# Reading a minibinder's interface with a viral glutaredoxin

A phenylalanine on a target strand, with isoleucines nearby, marks this site on a glutaredoxin domain-containing protein from Tegunavirus. One neighbouring loop carries a histidine and an arginine, and another a lysine and leucines.

Target sequence: MIKVYGIPEEIHRCHACRTVKKLLDDVGASYEFIPVINKHGNDIIFDRELIKKLASLIGSKTLALSYPIVTFKNSPLNDLAALRSLLISLGHDSDLIEE

Starting binder, 94 residues: GKFINSIMDNFEDFRQNGGSEEAIQMIALIFIQWTELFLDEEYFKEDDIDEEMRREMERILRALKTMYRYFRNRNPKIARKLKKLIKKLEKKLN

The two are predicted to dock like this:
């Protein structure tokens, strides 16, 4: 239900991606990680078709997005505070969510 | 904004802390492709560049120039890709 679109850690150290994953792991929330970069032989290439869908979803003027992009039921969560609020509304422990 | 900061923080960290040249090159290649997505002709609308878009383009341009200064004497292939994007952005900002 929660989806995290981002760059795999083996490709790029993304601290924002780590922060989101740590929060979700700490509260025990279920999520799917969906990479926006794919390997094609020896090359690493952004998944342009996926990114076009994401740009449309979040109302971006360009395809140069800020990762991670987090959705719940295909609705984008604009920031970490929105994700924390969602987790509280789903019944997760507010002490674990609010630091 | 925030993705540029992530890229440049990693770029600087690897440079200062003895990261492999291969890792530094990968950071630059990711940013080059991300910048190419920014400039995608299907999505980028030159006739309506507002102040927010102009500021983002200037941030991208500064990051590209920083990487160019590093690669111009180390990797001609990456330097040429960076220079091409720098010229394209400068033209659009004028």
């Amino acid at each position: 239900m929660i989806k995290v679109y981002g760059i795999p850690e083996e490709i790029h150290r993304c601290h924002a991606c780590r922060t989101v994953k740590k929060l979700l792991d700490d509260v025990g929330a279920s999520y799917e990680f969906i990479p926006v970069i794919n390997k094609h032989g020896n090359d690493i290439i952004f998944d342009r078709e996926l990114i076009k869908k994401l740009a449309s979803l979040i109302g971006s003027k360009t395809l140069a997005l800020s990762y991670p992009i987090v959705t719940f039921k295909n609705s984008p969560l604009n920031d970490l505070a929105a994700l924390r609020s969602l987790l509280i509304s789903l019944g997760h422990d507010s002490d674990l969510i609010e630091e | 904004g925030k993705f540029i900061n992530s890229i440049m923080d990693n770029f600087e960290d690897f440079r200062q802390n003895g990261g492999s040249e291969e890792a530094i090159q990968m950071i630059a290649l990711i940013f080059i492709q991300w910048t190419e997505l920014f400039l995608d002709e299907e999505y980028f609308k030159e006739d309506d560049i507002d102040e927010e878009m102009r500021r983002e383009m200037e941030r991208i341009l500064r990051a590209l120039k920083t990487m160019y200064r590093y690669f111009r004497n180390r990797n001609p292939k990456i330097a040429r890709k960076l220079k091409k994007l720098i010229k394209k952005l400068e033209k659009k900002l004028n």

All structures and binding outcomes here are inferred by computation, and none is observed in an experiment. Each candidate is made from, and compared with, the best design so far, called the reference. Changes always refer to the binder.

## Candidate 1

Does the variant with S6T, D13G, L37F and Y43H at least match the reference? No, it is predicted to fall short.

In helix 1, T6 loses serine's hydrogen bond to target H12, and G13 gives up the salt bridge to target R13. In helix 2, the larger F37 reaches target R48 and I51, but binder W34 loses contact with target F46. H43 keeps tyrosine's loop contacts. Lost polar bonds or crowding could each explain the decline.

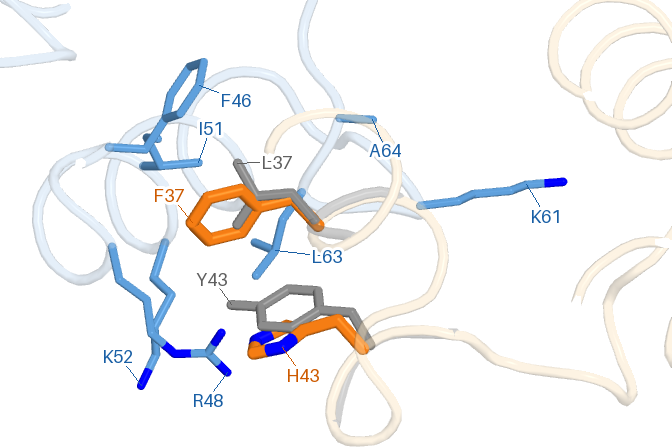
L37F and Y43H near target F46, R48 and L63, with old side chains gray, new ones orange and target residues blue. Throughout, dashed lines are the polar contacts of just the one model drawn; the discussion ignores those that don't recur across predictions.

## Candidate 2

Is S6N with M26L an improvement or a regression? Neither: predicted binding is on par, and the reference stays.

Asparagine's amide keeps the hydrogen bond to target H12 and adds one to the backbone of R13. L26, in helix 2, rests against target I44 as methionine does, while binder I30 loses target I11. The added bond brings no evident net gain.

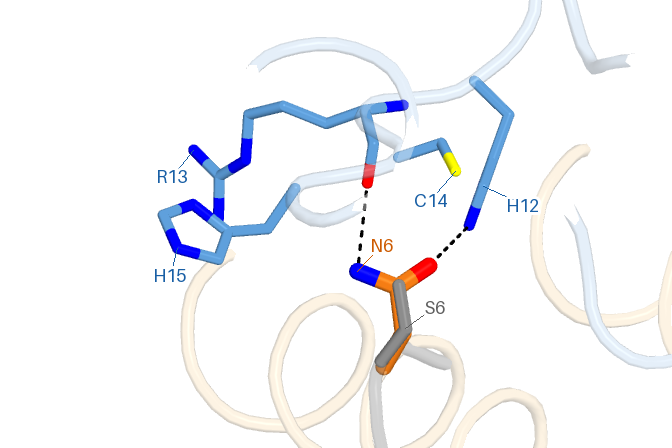
S6N beside target H12 and R13.

## Candidate 3

How do F3H and D40E affect binding? Unfavourably: it is predicted to suffer.

Binder F3 lies against target I7 and Y67, whereas the more polar histidine touches S66 instead. Further along helix 1, binder S6 and I7 lose their contacts with target H12. E40 preserves the loop's salt bridge to target R48, so a loosened helix 1 is the likelier cause.

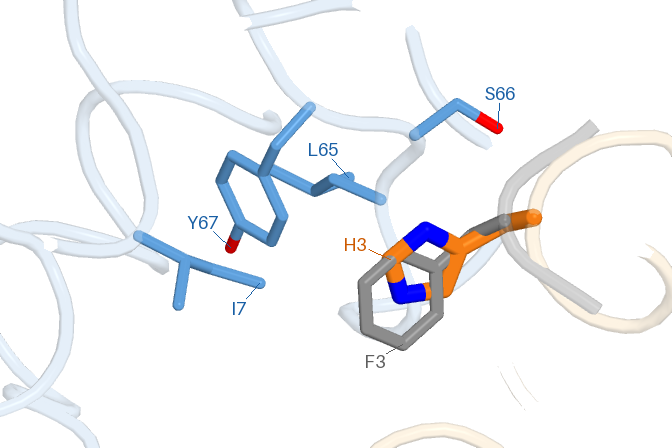
F3H near target I7, S66 and Y67.

## Candidate 4

What is the verdict on D40L with Y43K: tighter, looser or the same? Looser, by prediction.

Uncharged L40 cannot form a salt bridge with target R48, and binder E42 loses its own bridge to that arginine. K43 trades target K52 and L63 for K61. Removing an acid and adding a base probably suits this positively charged patch poorly.

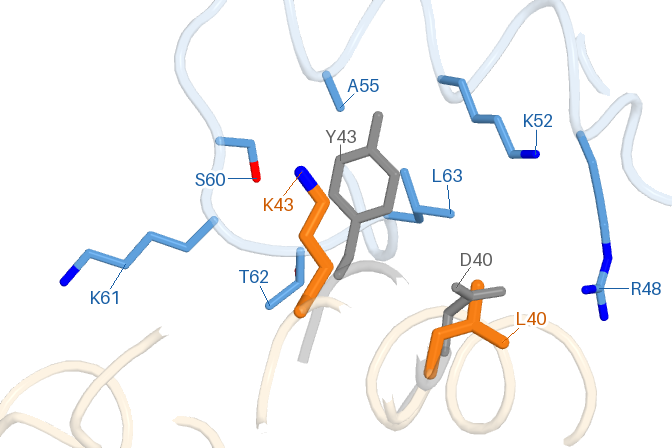
Y43K and D40L near target R48, K52, K61 and L63.

## Candidate 5

Do L37R and F38L make a weaker or stronger partner? A far weaker one, the prediction suggests.

No reliable binding arrangement emerges, so the new contacts are unknown. In the reference, L37 sits against target F46 and L63, and F38 covers T62 and A64. Arginine would bring a charge into that oily patch, close to target R48, which is a plausible source of trouble.

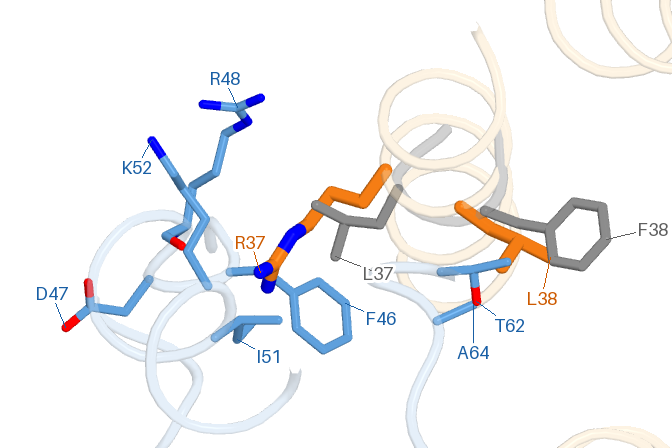
L37R and F38L laid onto the reference's pose, near target F46, R48, T62 and A64.

## Candidate 6

Would F3M, S6N, I30F and Q33L hurt binding? No, they are predicted to help, and all four carry forward into a new reference.

In helix 2, F30 keeps target F46 and trades I11 for I7, H12 and I37. L33 replaces glutamine's backbone hydrogen bonds with nonpolar contact against target I44 and F46. M3 touches target I7 and S66, N6 bonds to H12 and the R13 backbone, and binder Y43 gains a bond to the target S60 backbone. Fuller coverage of the hydrophobic strands may explain the gain, though no single change is isolated.

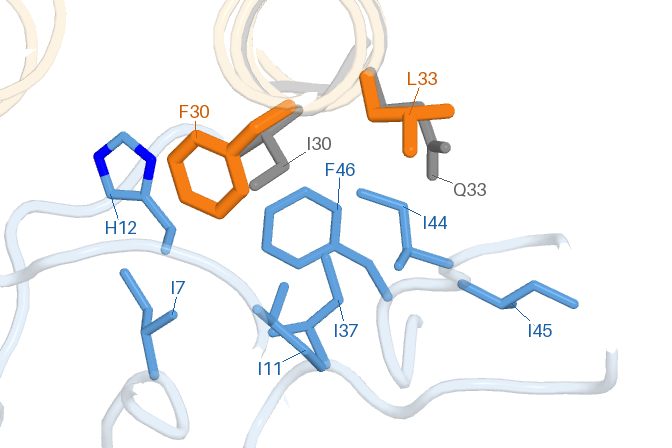
I30F and Q33L among target I7, H12, I37, I44 and F46.

## Candidate 7

Can M3V, M26I, I27R and D40Y together clear the bar the reference sets? No, they fall far below it in the prediction.

The binder shifts on the target. R27, in helix 2, bonds to the backbone of target E9 and E10, and I26 adds I11. However, V3 loses target I7, Y40 cannot form the R48 salt bridge, and binder N6 and N10 lose their hydrogen bonds to H12. The new contacts seem a poor exchange for the old.

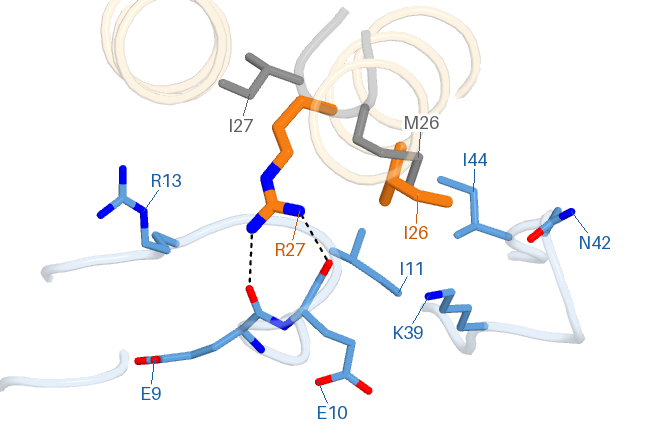
M26I and I27R near target E9, E10, I11 and I44.

## Candidate 8

Does F44L with M53I improve on the reference or set it back? It improves predicted binding, and both changes enter the new reference.

In the binder's loop, F44 only grazes target K61, whereas L44 settles against T62. In helix 3, I53 keeps target K61 but gives up methionine's contact with T62. Compact aliphatic side chains may fit this edge better, although such small contact differences explain little.

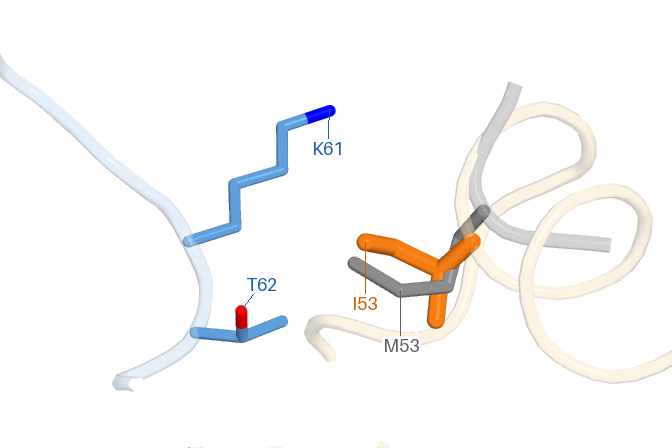
M53I beside target K61 and T62.

## Candidate 9

What effect do K2N and Y43K have? A neutral one: predicted binding is about the same, so neither is kept.

Position 2 hardly reaches target S66 in either form. K43 loses target A55 but retains the S60 backbone bond and contact with K61, T62 and L63. Lysine's long chain and amine can apparently stand in for tyrosine. This points toward D40L as candidate 4's problem, although the reference has since changed.

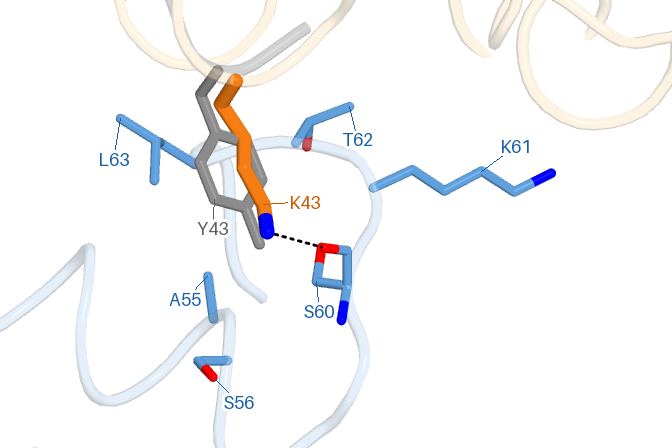
Y43K near target A55, S60, K61, T62 and L63.

## Candidate 10

Is binding tighter, looser or the same with F30Y and F38W? Much looser, according to the model.

Both rings keep their target partners, yet binder M3 loses target I7 and binder W34 loses target F46. Tyrosine adds a hydroxyl in largely nonpolar surroundings, and tryptophan adds bulk over target T62 and A64. Either might unsettle neighbouring residues, but the contacts hardly explain so large a drop.

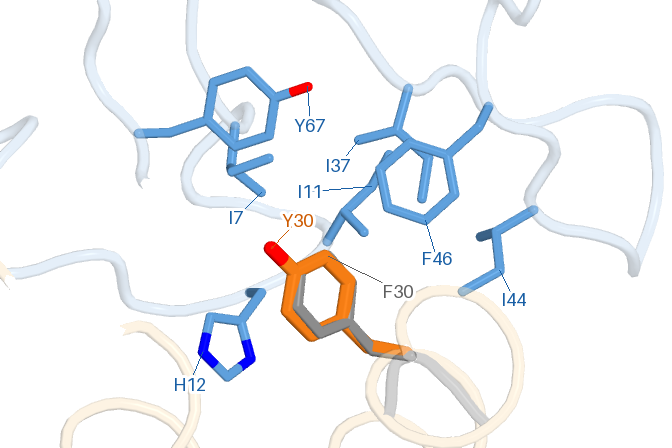
F30Y among target I7, H12, I37 and F46.

## Candidate 11

Is the variant with N10D, M26L, L29A and F38L a weaker or stronger partner? Weaker, as modelled.

D10 gains a salt bridge to target R13, and L26 and A29 add contacts with target I11 and I44, respectively. Meanwhile, binder N6 loses its bond to target H12, and binder E42 its bridge to R48. These losses may outweigh the gains. L38 still covers target T62 and A64, which casts suspicion on L37R in candidate 5.

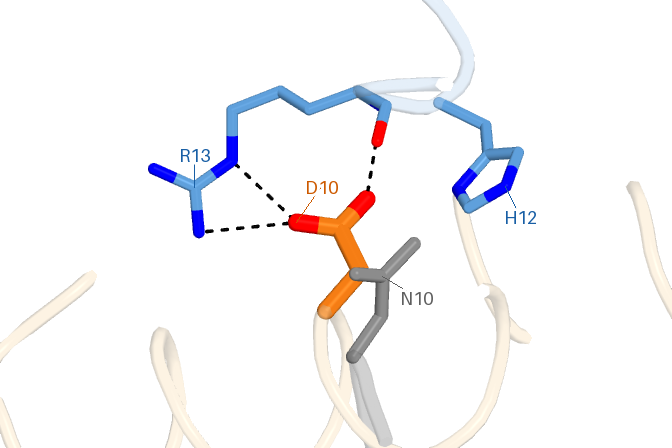
N10D beside target H12 and R13.

## Candidate 12

Would I7R, F30A, L37R and I53V hurt binding? Yes, they are predicted to hurt it badly.

The model cannot place this binder with confidence. Alanine removes the ring spanning target I7, H12, I37 and F46, and arginine again replaces the leucine against F46 and L63. These look more damaging than the changes at binder positions 7 and 53, which have only modest contact with target H12 and K61.

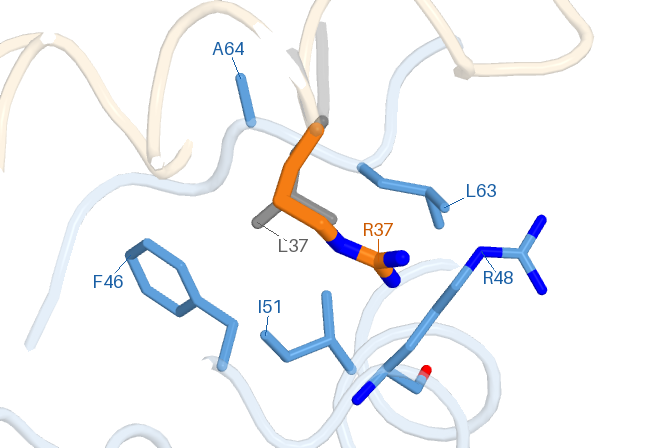
L37R laid onto the reference's pose, near target F46, R48 and L63.

## Candidate 13

Is the variant with N6S, F30I, L33Q and L44F at least as good as the reference? No, its predicted binding is poorer.

All four restore starting residues. S6 loses the hydrogen bonds to target H12 and R13. I30 touches several hydrophobic neighbours but misses target I7, Q33 regains its backbone bonds to target I44 and F46, and F44 still meets T62. The result supports the replaced residues as a group, without ranking them.

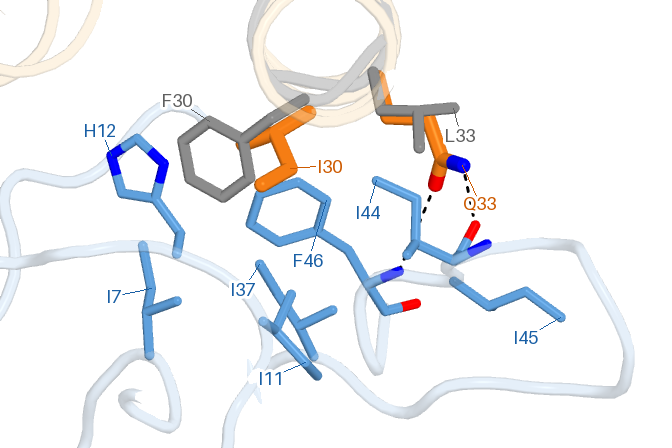
F30I and L33Q near target I7, I11, I44 and F46.

## Candidate 14

Do N6Y and Y43F amount to an improvement or a regression? A predicted regression.

Y6 lies against target A16, abandoning asparagine's bonds to H12 and the R13 backbone. F43 keeps tyrosine's packing but has no hydroxyl to offer the target S60 backbone. Both changes cost hydrogen bonding, and either could account for the result.

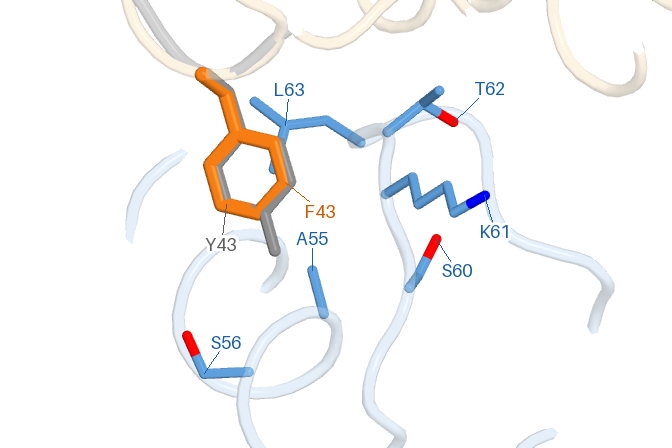
Y43F near target S60, K61, T62 and L63.

## Candidate 15

How does binding respond to M3N, F30G, W34L and L37I? Very unfavourably, in the prediction.

No dependable pose is found. In the reference, F30, W34 and L37 all meet target F46, and W34 also bonds to the L65 backbone. Glycine removes a side chain and tends to destabilise helices, while leucine lacks tryptophan's ring NH. With polar N3 also replacing the methionine against target I7, much of the hydrophobic face is probably lost.

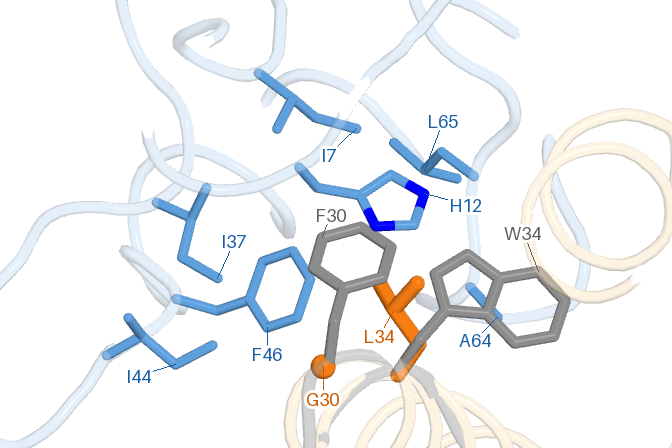
F30G and W34L laid onto the reference's pose, near target I7, F46 and L65.

## Candidate 16

Do F14S, L33F, L37F and Y43F leave binding tighter, looser or the same? Far looser, as computed.

S14, in helix 1, loses target R13, and F43 loses the S60 backbone bond. F33 keeps leucine's partners, while F37 extends to target R48 and I51. As in candidate 1, L37F coincides with binder W34 losing target F46, suggesting that extra rings crowd this area.

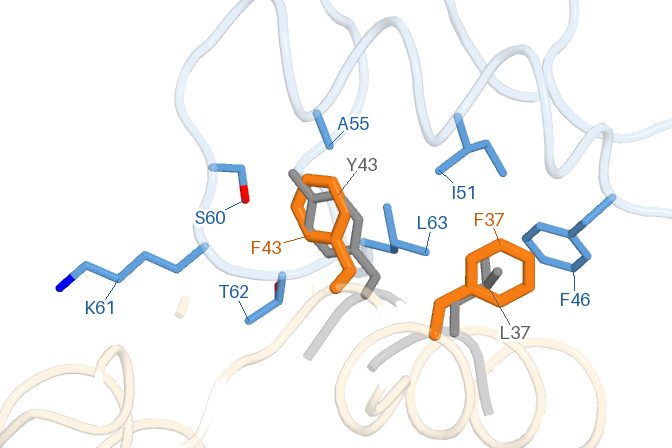
Y43F and L37F near target F46, I51, S60 and L63.

## Candidate 17

Do F14W and L29V yield a weaker or stronger partner? Apparently neither: predicted binding is comparable, and the reference stays.

W14 loses steady contact with target R13, while V29, in helix 2, picks up target I44. These contacts may be minor, or their effects may cancel.

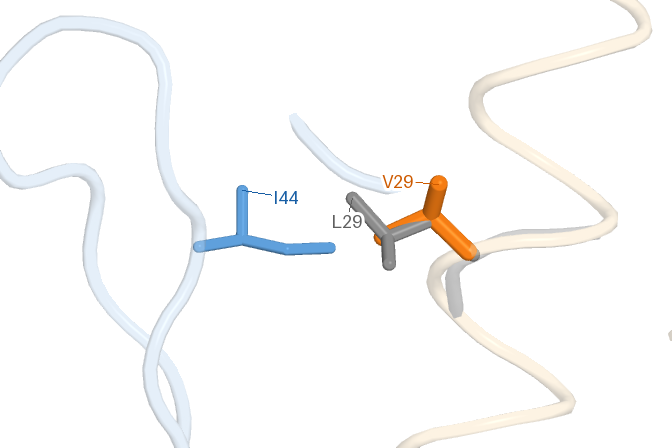
L29V beside target I44.

## What the predictions favor

The best design overall is candidate 8, which differs from the start by F3M, S6N, I30F, Q33L, F44L and M53I.

Its sequence: GKMINNIMDNFEDFRQNGGSEEAIQMIALFFILWTELFLDEEYLKEDDIDEEIRREMERILRALKTMYRYFRNRNPKIARKLKKLIKKLEKKLN

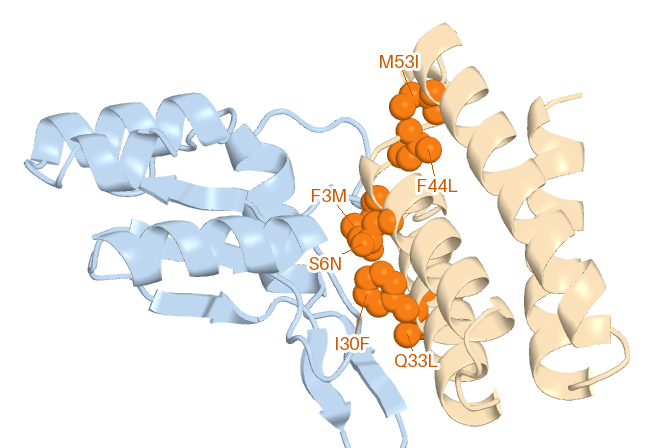
The final complex, with the target pale blue, the binder pale orange and side chains that differ from the start as orange spheres.

Because changes come in groups, preferences at single positions remain inferences. The predictions favor a closely fitted hydrophobic face on helix 2: binder F30, L33, W34 and L37 around target F46, with F38 over T62 and A64. Variants that add charge or bulk here, or strip away the large rings, fare poorly.

On one flank, they favor a nonpolar residue at binder position 3 against target I7, and asparagines at 6 and 10 to hydrogen-bond with target H12 and R13, supported by the acidic binder D13.

On the other, they favor acids at binder positions 40 and 42 for target R48, and at 50 and 52 for K61. Position 43 suits a long side chain that can donate a hydrogen bond to the target S60 backbone, and compact aliphatic residues suit 44 and 53. Avoid gaining contacts at the expense of these polar anchors or of the fit around target F46.